Researcher: The target is plastocyanin from Sphingobium: MGRFQSLATAIAGAALLAPPPAGATPRGHVVVIANMKFGPVPPHLKAGDTIIWINKDIIRHTATAKDQTFHVDLPPGGSGKTVVPGPGRHAFYCVYHPTMTGLLSASK

The starting binder is a nanobody: QVQLQESGGGLVQPGGSLRLSCAASGSGVRIINLGWYRQAPGKQREQVATIPDTGTINYADSVKGRFTISRDNAKNTVYLQMNSLKPEDTAVYYCNALTVDRGGRSGASWGQGTQVTVSS

A model of the two together, with the target as the first chain:
């Protein structure tokens, strides 16, 4: 690719954040990854909320749902976002370290 | 984007063997994980086996010791050797790839599926 030039079509224009629909605002939640472990996952997540994953380890991780409802690659020291999936329990893990696991529970 | 082409499904007797193949092609992305999933009639899709670009292979408990996932990097192909097949292994088997693009964006691709039927 060479042009990073021009077509960083990510003109990430300041997003015109439309007001959220009446009655609900999606919430952001943070999960920190350190010491080869997923940190606490907040309880009472609602579908459509955002999870912000922060990788504080010096090695690459992922947060990947076994049911494939979310996945994010997290370079060393990096971060990424996923959307909380539909209601239910969603086991997740790091594809590089399968014993590194967590559980995400979502409601409507 | 990544295209996935599956092959090797079919009808086999209990106790038999099949080898599934999935060729992955595409450019502009790094494949970080390849895997096999299956979906039996009336059931949810379940993970069978995964093989990341580096690190540990993962198997579902129901297939450990019977199935072996492997990868040929020169051909960019993932295989599932299925031995000692049981009727409960009957399902459509799907190949899956987890990817990251040059901008760091995560993605996933699925194959079309290949039917495996284990029956007398």
């Amino acid at each position: 690719m060479g042009r990073f030039q021009s077509l960083a079509t990510a003109i990430a224009g300041a997003a015109l954040l439309a007001p959220p629909p009446a009655g609900a605002t999606p919430r952001g939640h943070v999960v920190v990854i350190a010491n080869m472990k997923f940190g606490p996952v907040p309880p009472h997540l609602k579908a459509g909320d955002t999870i912000i994953w922060i990788n504080k380890d010096i090695i690459r991780h992922t947060a990947t749902a076994k049911d494939q409802t979310f996945h994010v690659d997290l370079p060393p020291g990096g971060s990424g976002k996923t959307v909380v999936p539909g209601p239910g329990r969603h086991a997740f893990y790091c594809v590089y370290h399968p014993t590194m696991t967590g559980l995400l529970s979502a409601s409507k | 984007q990544v295209q996935l082409q599956e092959s090797g499904g079919g009808l086999v007797q209990p106790g038999g063997s099949l080898r599934l193949s999935c060729a992955a092609s595409g450019s502009g992305v790094r494949i970080i994980n390849l895997g096999w999933y299956r979906q039996a009639p009336g059931k949810q899709r379940e993970q069978v086996a995964t093989i990341p670009d580096t690190g540990t292979i993962n198997y579902a408990d129901s297939v450990k010791g019977r199935f072996t996932i492997s990868r040929d990097n020169a051909k960019n192909t993932v295989y599932l050797q299925m031995n000692s097949l049981k009727p409960e292994d009957t399902a459509v088997y799907y190949c899956n790839a987890l990817t990251v693009d040059r901008g760091g964006r995560s993605g996933a691709s699925w194959g079309q599926g290949t039917q495996v039927t284990v029956s007398s």

Where is the site?

Modeller: It takes in the target's strand residues Thr64, His71 and Tyr93, and its loop residues Arg60, Lys66, Gln68, Val95, Tyr96 and Pro98. Numbering runs sequentially along each chain, with no antibody scheme. Every structure and binding effect here is a computational prediction, not a measurement. The starting nanobody, our first working design, cannot be placed on the target with confidence.

Researcher: Is the interaction likely to be reinforced by T54L, in CDR2?

Modeller: No, likely undermined. Leucine replaces a small polar side chain with a larger hydrophobic one, but neither version docks convincingly, so contacts cannot explain the result. Thr54 stays.

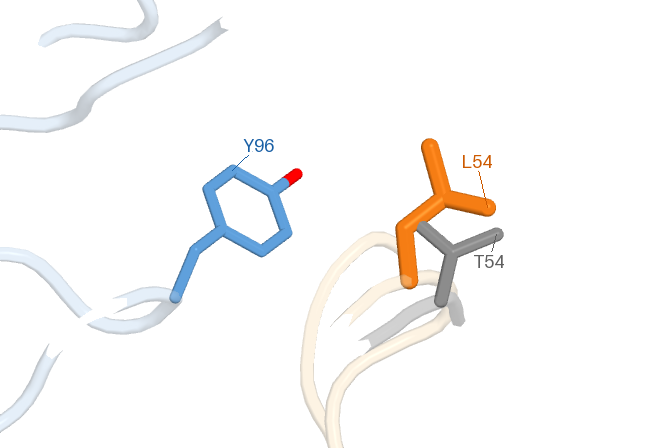
T54L near the target's Tyr96, with the old binder laid onto the new pose, the old side chain gray, the new one orange and target residues blue. In every panel, a dashed line is a polar contact in that particular model; some don't hold up in repeat predictions, and the text doesn't count them.

Researcher: With G55N next door, is binding tightened or loosened?

Modeller: Loosened, by the look of the prediction. Glycine permits backbone turns that most residues find costly, which may matter in this loop, but the placement remains too uncertain to say. Gly55 stays.

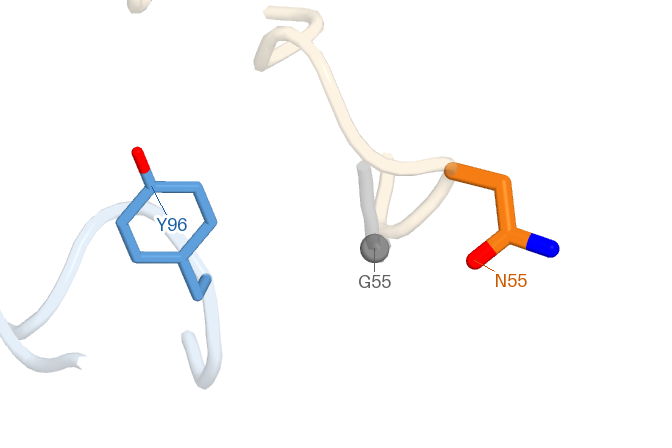
G55N with the target's Tyr96.

Researcher: Is binding worse or better with P52S, also in CDR2?

Modeller: Far better, as predicted. The nanobody now settles into a credible position, with Ser52 against the target's Tyr96. Removing proline's ring frees the backbone, which plausibly lets CDR2 fit around that tyrosine. This candidate becomes the working design.

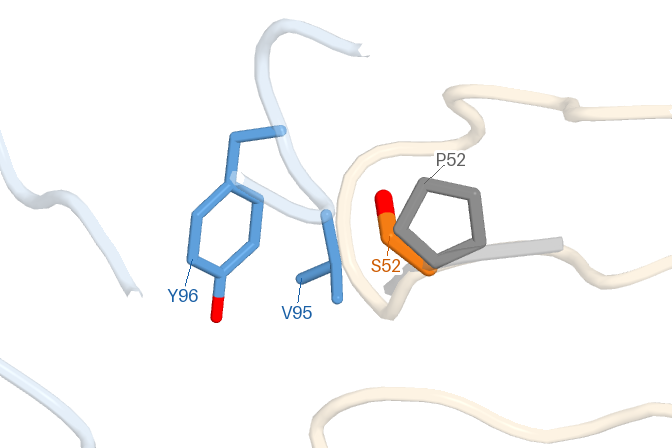
P52S with the target's Val95 and Tyr96.

Researcher: Rank T54R against the working design. Which binds more strongly?

Modeller: Neither; they look equivalent in the prediction. Like threonine, arginine rests on the target's Tyr96, but it also brings a positive charge near the target's Arg60. Packing by its long stem may offset the repulsion. The working design keeps Thr54.

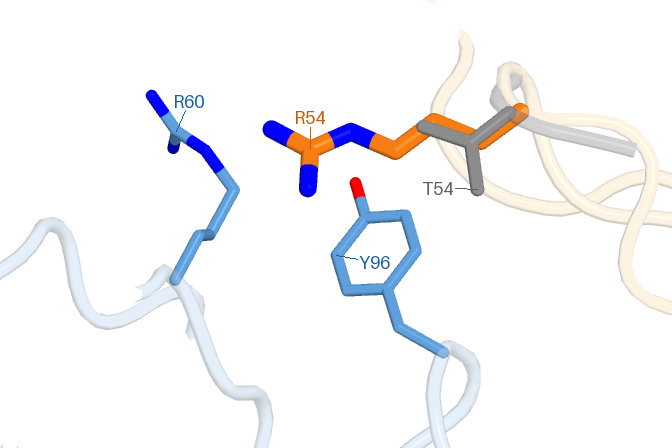
T54R with the target's Arg60 and Tyr96.

Researcher: Is L98Y, in CDR3, likely to be harmful to binding?

Modeller: Yes, likely harmful. The binder's Leu98 lies against the target's His71. Tyrosine keeps that contact and adds hydrogen bonds to the target backbone at Val72 and Asp73, while the binder's Gln47 comes to rest on the target's Tyr93. Those gains don't explain the decline; perhaps the larger ring is awkward to accommodate. Leu98 stays.

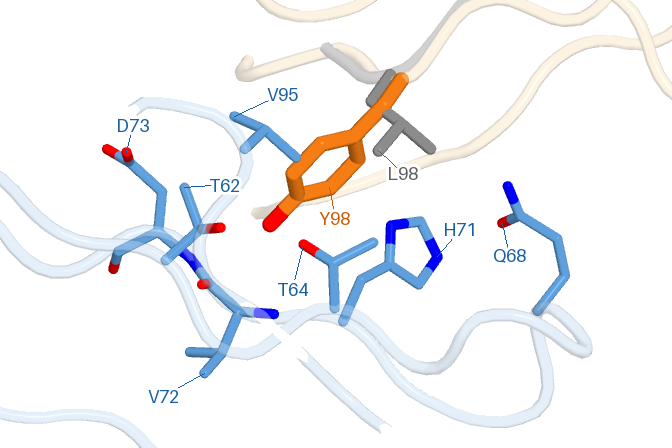
L98Y with nearby target residues, including Gln68, His71, Val72 and Asp73.

Researcher: Is the interaction likely to be reinforced by S106V, further along CDR3?

Modeller: No, likely undermined. Ser106 touches the target's His71 and hydrogen-bonds to the backbone of its Asp73. Valine spreads across His71, Val72 and Asp73 but makes no such bond, and the binder's Ile32 loses touch with Asp73. I infer that a polar side chain suits this spot better than extra hydrophobic surface. Ser106 stays.

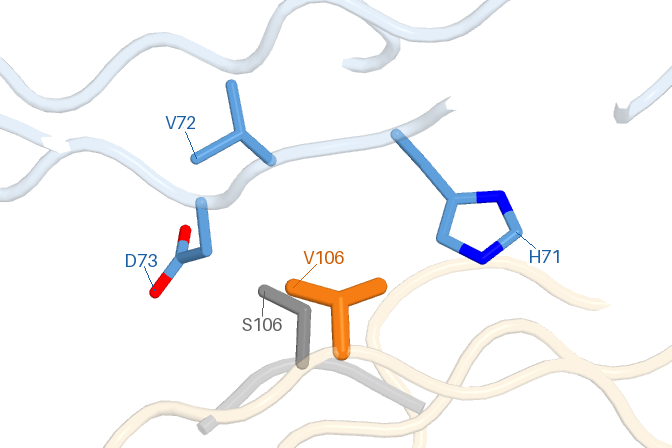
S106V with the target's His71, Val72 and Asp73.

Researcher: With I57F, in CDR2, is binding tightened or loosened?

Modeller: Seemingly neither, in the model. Both side chains only graze the target's Pro98, so the aromatic ring probably has little to work with. The binder's Ile32 again leaves the target's Asp73, this time at no evident cost. Ile57 stays.

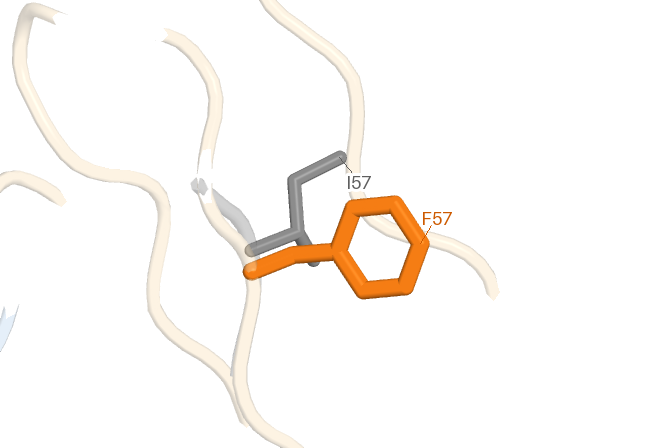
I57F, with no target residue close enough to be drawn.

Researcher: Is binding worse or better with I32V/S106G, in CDR1 and CDR3?

Modeller: Predicted to be worse. Ile32 sits against the target's Asp73, whereas the shorter valine merely brushes the target's Thr62, His71, Val95 and Tyr96. Gly106 gives up serine's hydrogen bond and hardly reaches His71. The binder's Leu98 gains contact with the target's Gln68, but trimming both side chains may leave the fit too loose. The blame can't be divided, and neither substitution is kept.

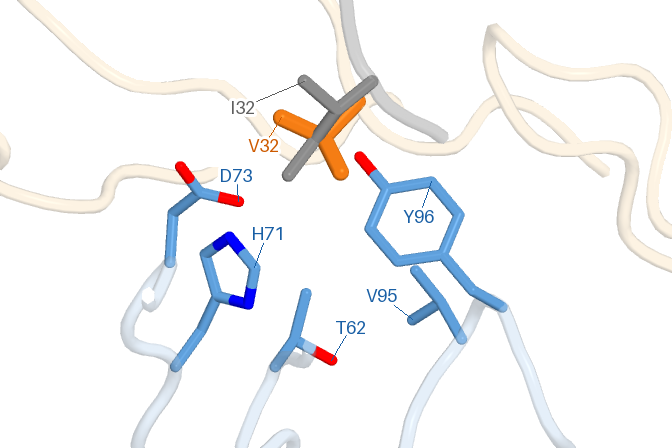
I32V with the target's Thr62, His71, Asp73, Val95 and Tyr96.

Researcher: Rank T56P/N96R, in CDR2 and CDR3, against the working design. Which binds more strongly?

Modeller: The working design, by a wide predicted margin. Its Thr56 lies on the target's Tyr96 and Pro98 and hydrogen-bonds to the Tyr96 backbone, while its Asn96 hydrogen-bonds to the target's Gln68. The candidate has no reliable docking position at all. Proline cannot donate a hydrogen bond, and arginine is much longer than asparagine and charged, so either could be responsible. Both are dropped.

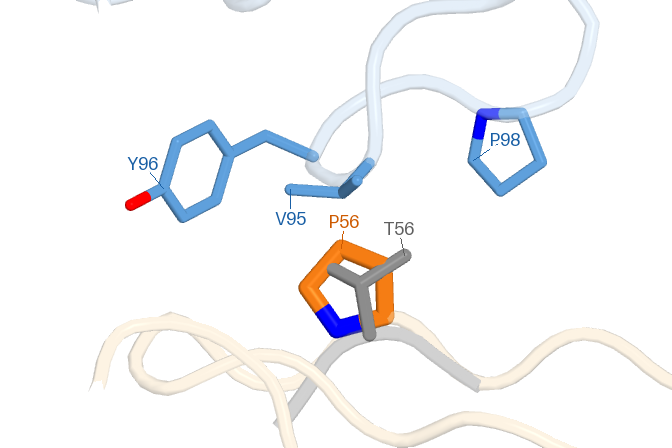
T56P with the target's Val95, Tyr96 and Pro98, the variant laid onto the earlier design's pose.

Researcher: Is D53G/L98W, again in CDR2 and CDR3, likely to be harmful?

Modeller: Yes, likely very harmful. The binder's Asp53 both presses on and hydrogen-bonds to the target's Tyr96, and its Leu98 meets the target's His71. With both changed, the placement becomes uncertain. Glycine removes a polar side chain, and tryptophan puts still more bulk where tyrosine already fares poorly. Either may contribute, and neither is carried forward.

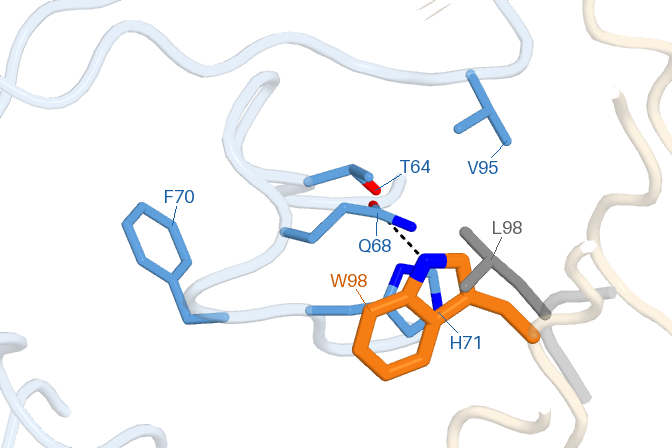
L98W with the target's Thr64, Gln68, Phe70, His71 and Val95.

Researcher: Is the interaction likely to be reinforced by T56Y?

Modeller: No, likely undermined, and badly. Tyrosine still covers the target's Tyr96 and Pro98, but the hydrogen bond to the Tyr96 backbone disappears. Elsewhere, the binder's Arg30 forms a salt bridge with the target's Asp73 as Ile32 moves off it, which is not enough to compensate. Threonine's compact shape and short-reaching hydroxyl probably suit this close approach, so it stays.

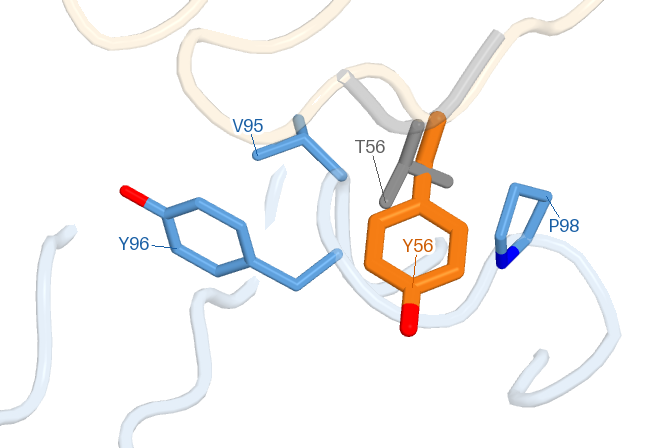
T56Y with the target's Val95, Tyr96 and Pro98.

Researcher: With N33L/T54R, in CDR1 and CDR2, is binding tightened or loosened?

Modeller: Tightened, by the look of the prediction. Asn33 and Leu33 both contact the target's Val95, but leucine offers a hydrophobic partner where asparagine offers a polar amide. Arg54 again lies on the target's Tyr96, near its Arg60. Since T54R alone makes no apparent difference, leucine is the likelier source of the gain, though it may depend on the pairing. The gain comes even though the binder's Ile32, Val100 and Ser106 lose their contacts with the target's Asp73, so that residue looks dispensable. Both substitutions enter the working design.

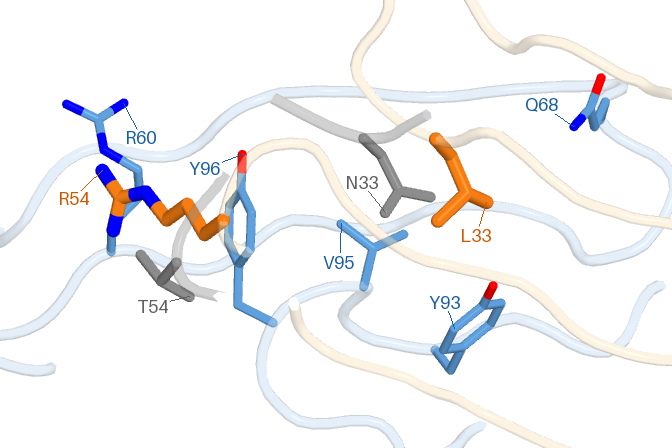
N33L/T54R with the target's Arg60, Gln68, Tyr93, Val95 and Tyr96.

Researcher: Is binding worse or better with D53I?

Modeller: Far worse, according to the prediction. Aspartate's hydrogen bond to the target's Tyr96 is gone, and isoleucine scarcely reaches the ring. A hydrophobic side chain is thus no automatic match for tyrosine, whose hydroxyl can use a polar partner. This suggests that losing Asp53 could also account for some of the D53G/L98W result. Asp53 stays.

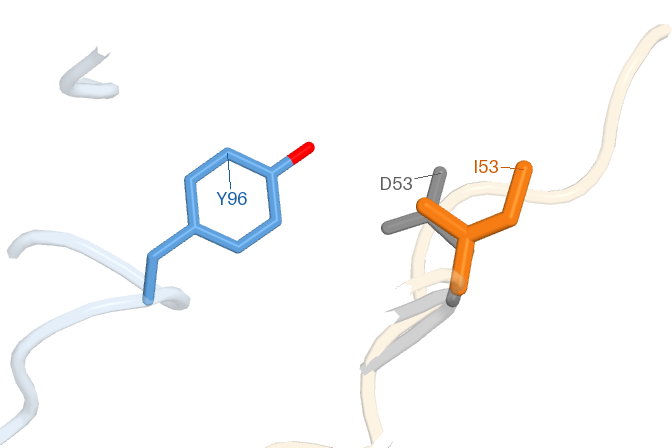
D53I with the target's Tyr96.

Researcher: Rank I32L against the working design. Which binds more strongly?

Modeller: Neither; they are predicted to be about equal. Ile32 now only skims the target's His71, and leucine sits more fully against it. The two have the same size and similar chemistry, and the closer contact apparently adds little. Ile32 stays.

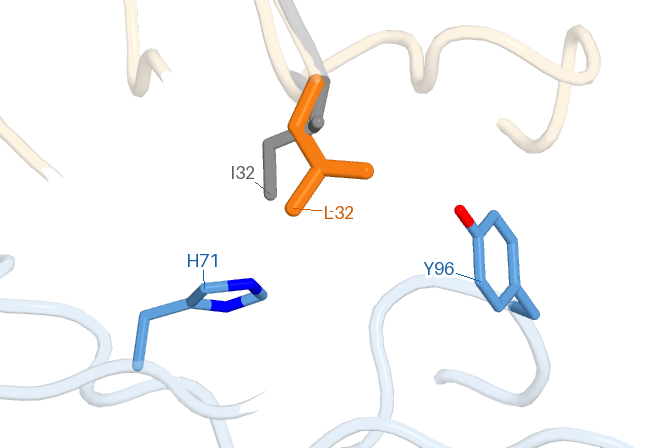
I32L with the target's His71 and Tyr96.

Researcher: Is A108P, in CDR3, likely to be harmful to binding?

Modeller: No, likely beneficial. Alanine and proline both rest against the target's Gln68, so no new partner explains it. Proline may stiffen CDR3 in a shape that already fits, lowering the cost of ordering the loop. This candidate becomes the working design.

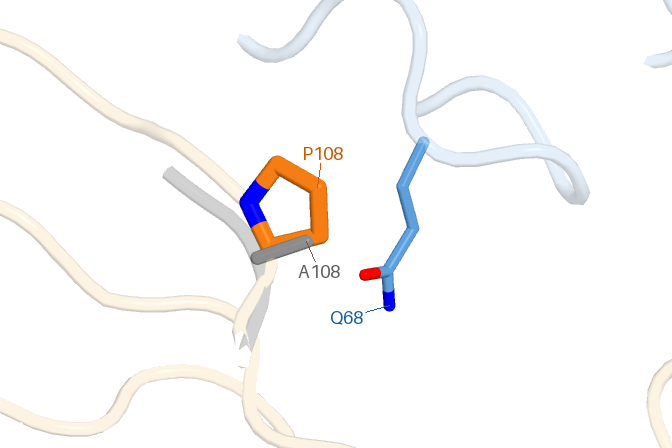
A108P with the target's Gln68.

Researcher: Is the interaction likely to be reinforced by S106N?

Modeller: No, likely left as is. Asparagine keeps serine's contact with the target's His71 and adds a hydrogen bond to that residue's backbone. The new bond may only repay the water the amide has to shed. Ser106 stays.

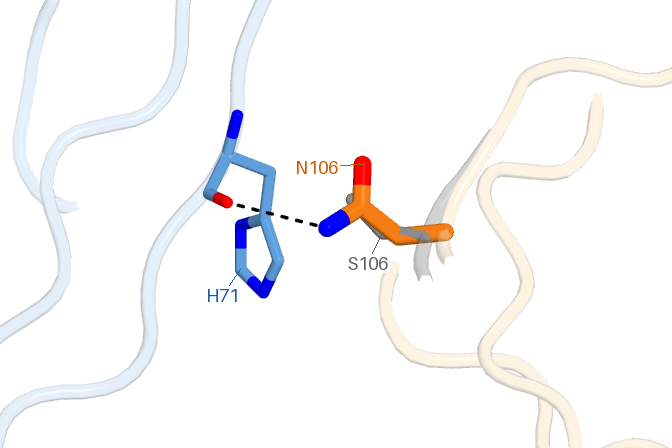
S106N with the target's His71.

Researcher: Which design is best overall?

Modeller: The one carrying N33L/P52S/T54R/A108P. It is predicted to bind far better than the starting nanobody, with a confidently modelled interface. Its sequence is: QVQLQESGGGLVQPGGSLRLSCAASGSGVRIILLGWYRQAPGKQREQVATISDRGTINYADSVKGRFTISRDNAKNTVYLQMNSLKPEDTAVYYCNALTVDRGGRSGPSWGQGTQVTVSS

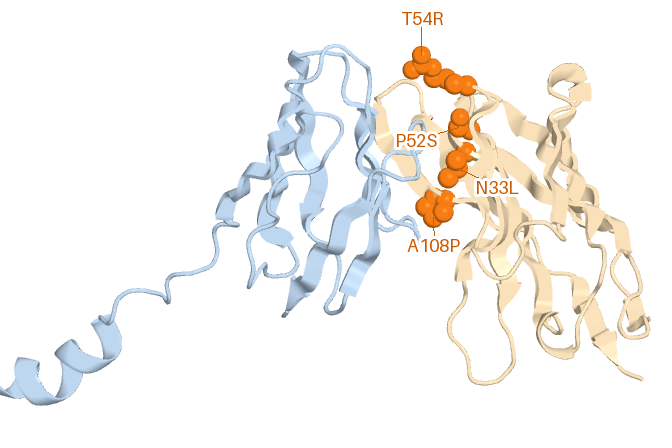
The whole final complex, with the target pale blue, the binder pale orange and the side chains that differ from the start as orange spheres.

Researcher: What does this target want from a binder?

Modeller: The predictions favor a close fit around the target's Val95, Tyr96 and Pro98. On the binder, that means serine rather than proline at 52, a hydrogen-bonding aspartate at 53, a compact threonine at 56, and probably a hydrophobic leucine at 33 facing Val95. Asn58 adds contact with Pro98, and Arg54 is tolerated despite the target's nearby Arg60.

The other anchor is the target's Gln68 and His71. There the predictions favor leucine over large aromatics at binder position 98, proline at 108, and a small polar residue, serine or asparagine, at 106. The binder's Asn96 hydrogen-bonds to Gln68. The framework takes part too, with Tyr37 bonding to the target's Gln68 and Lys66 backbone, and Gln47 to its Tyr93, though neither position is varied here.

The predictions argue against hydrophobic replacements for the binder's Asp53 or Ser106, and against bulky rings at 56 or 98. They also warn against chasing contacts for their own sake: added hydrogen bonds and a salt bridge around the target's Asp73 both appear in candidates expected to bind less well.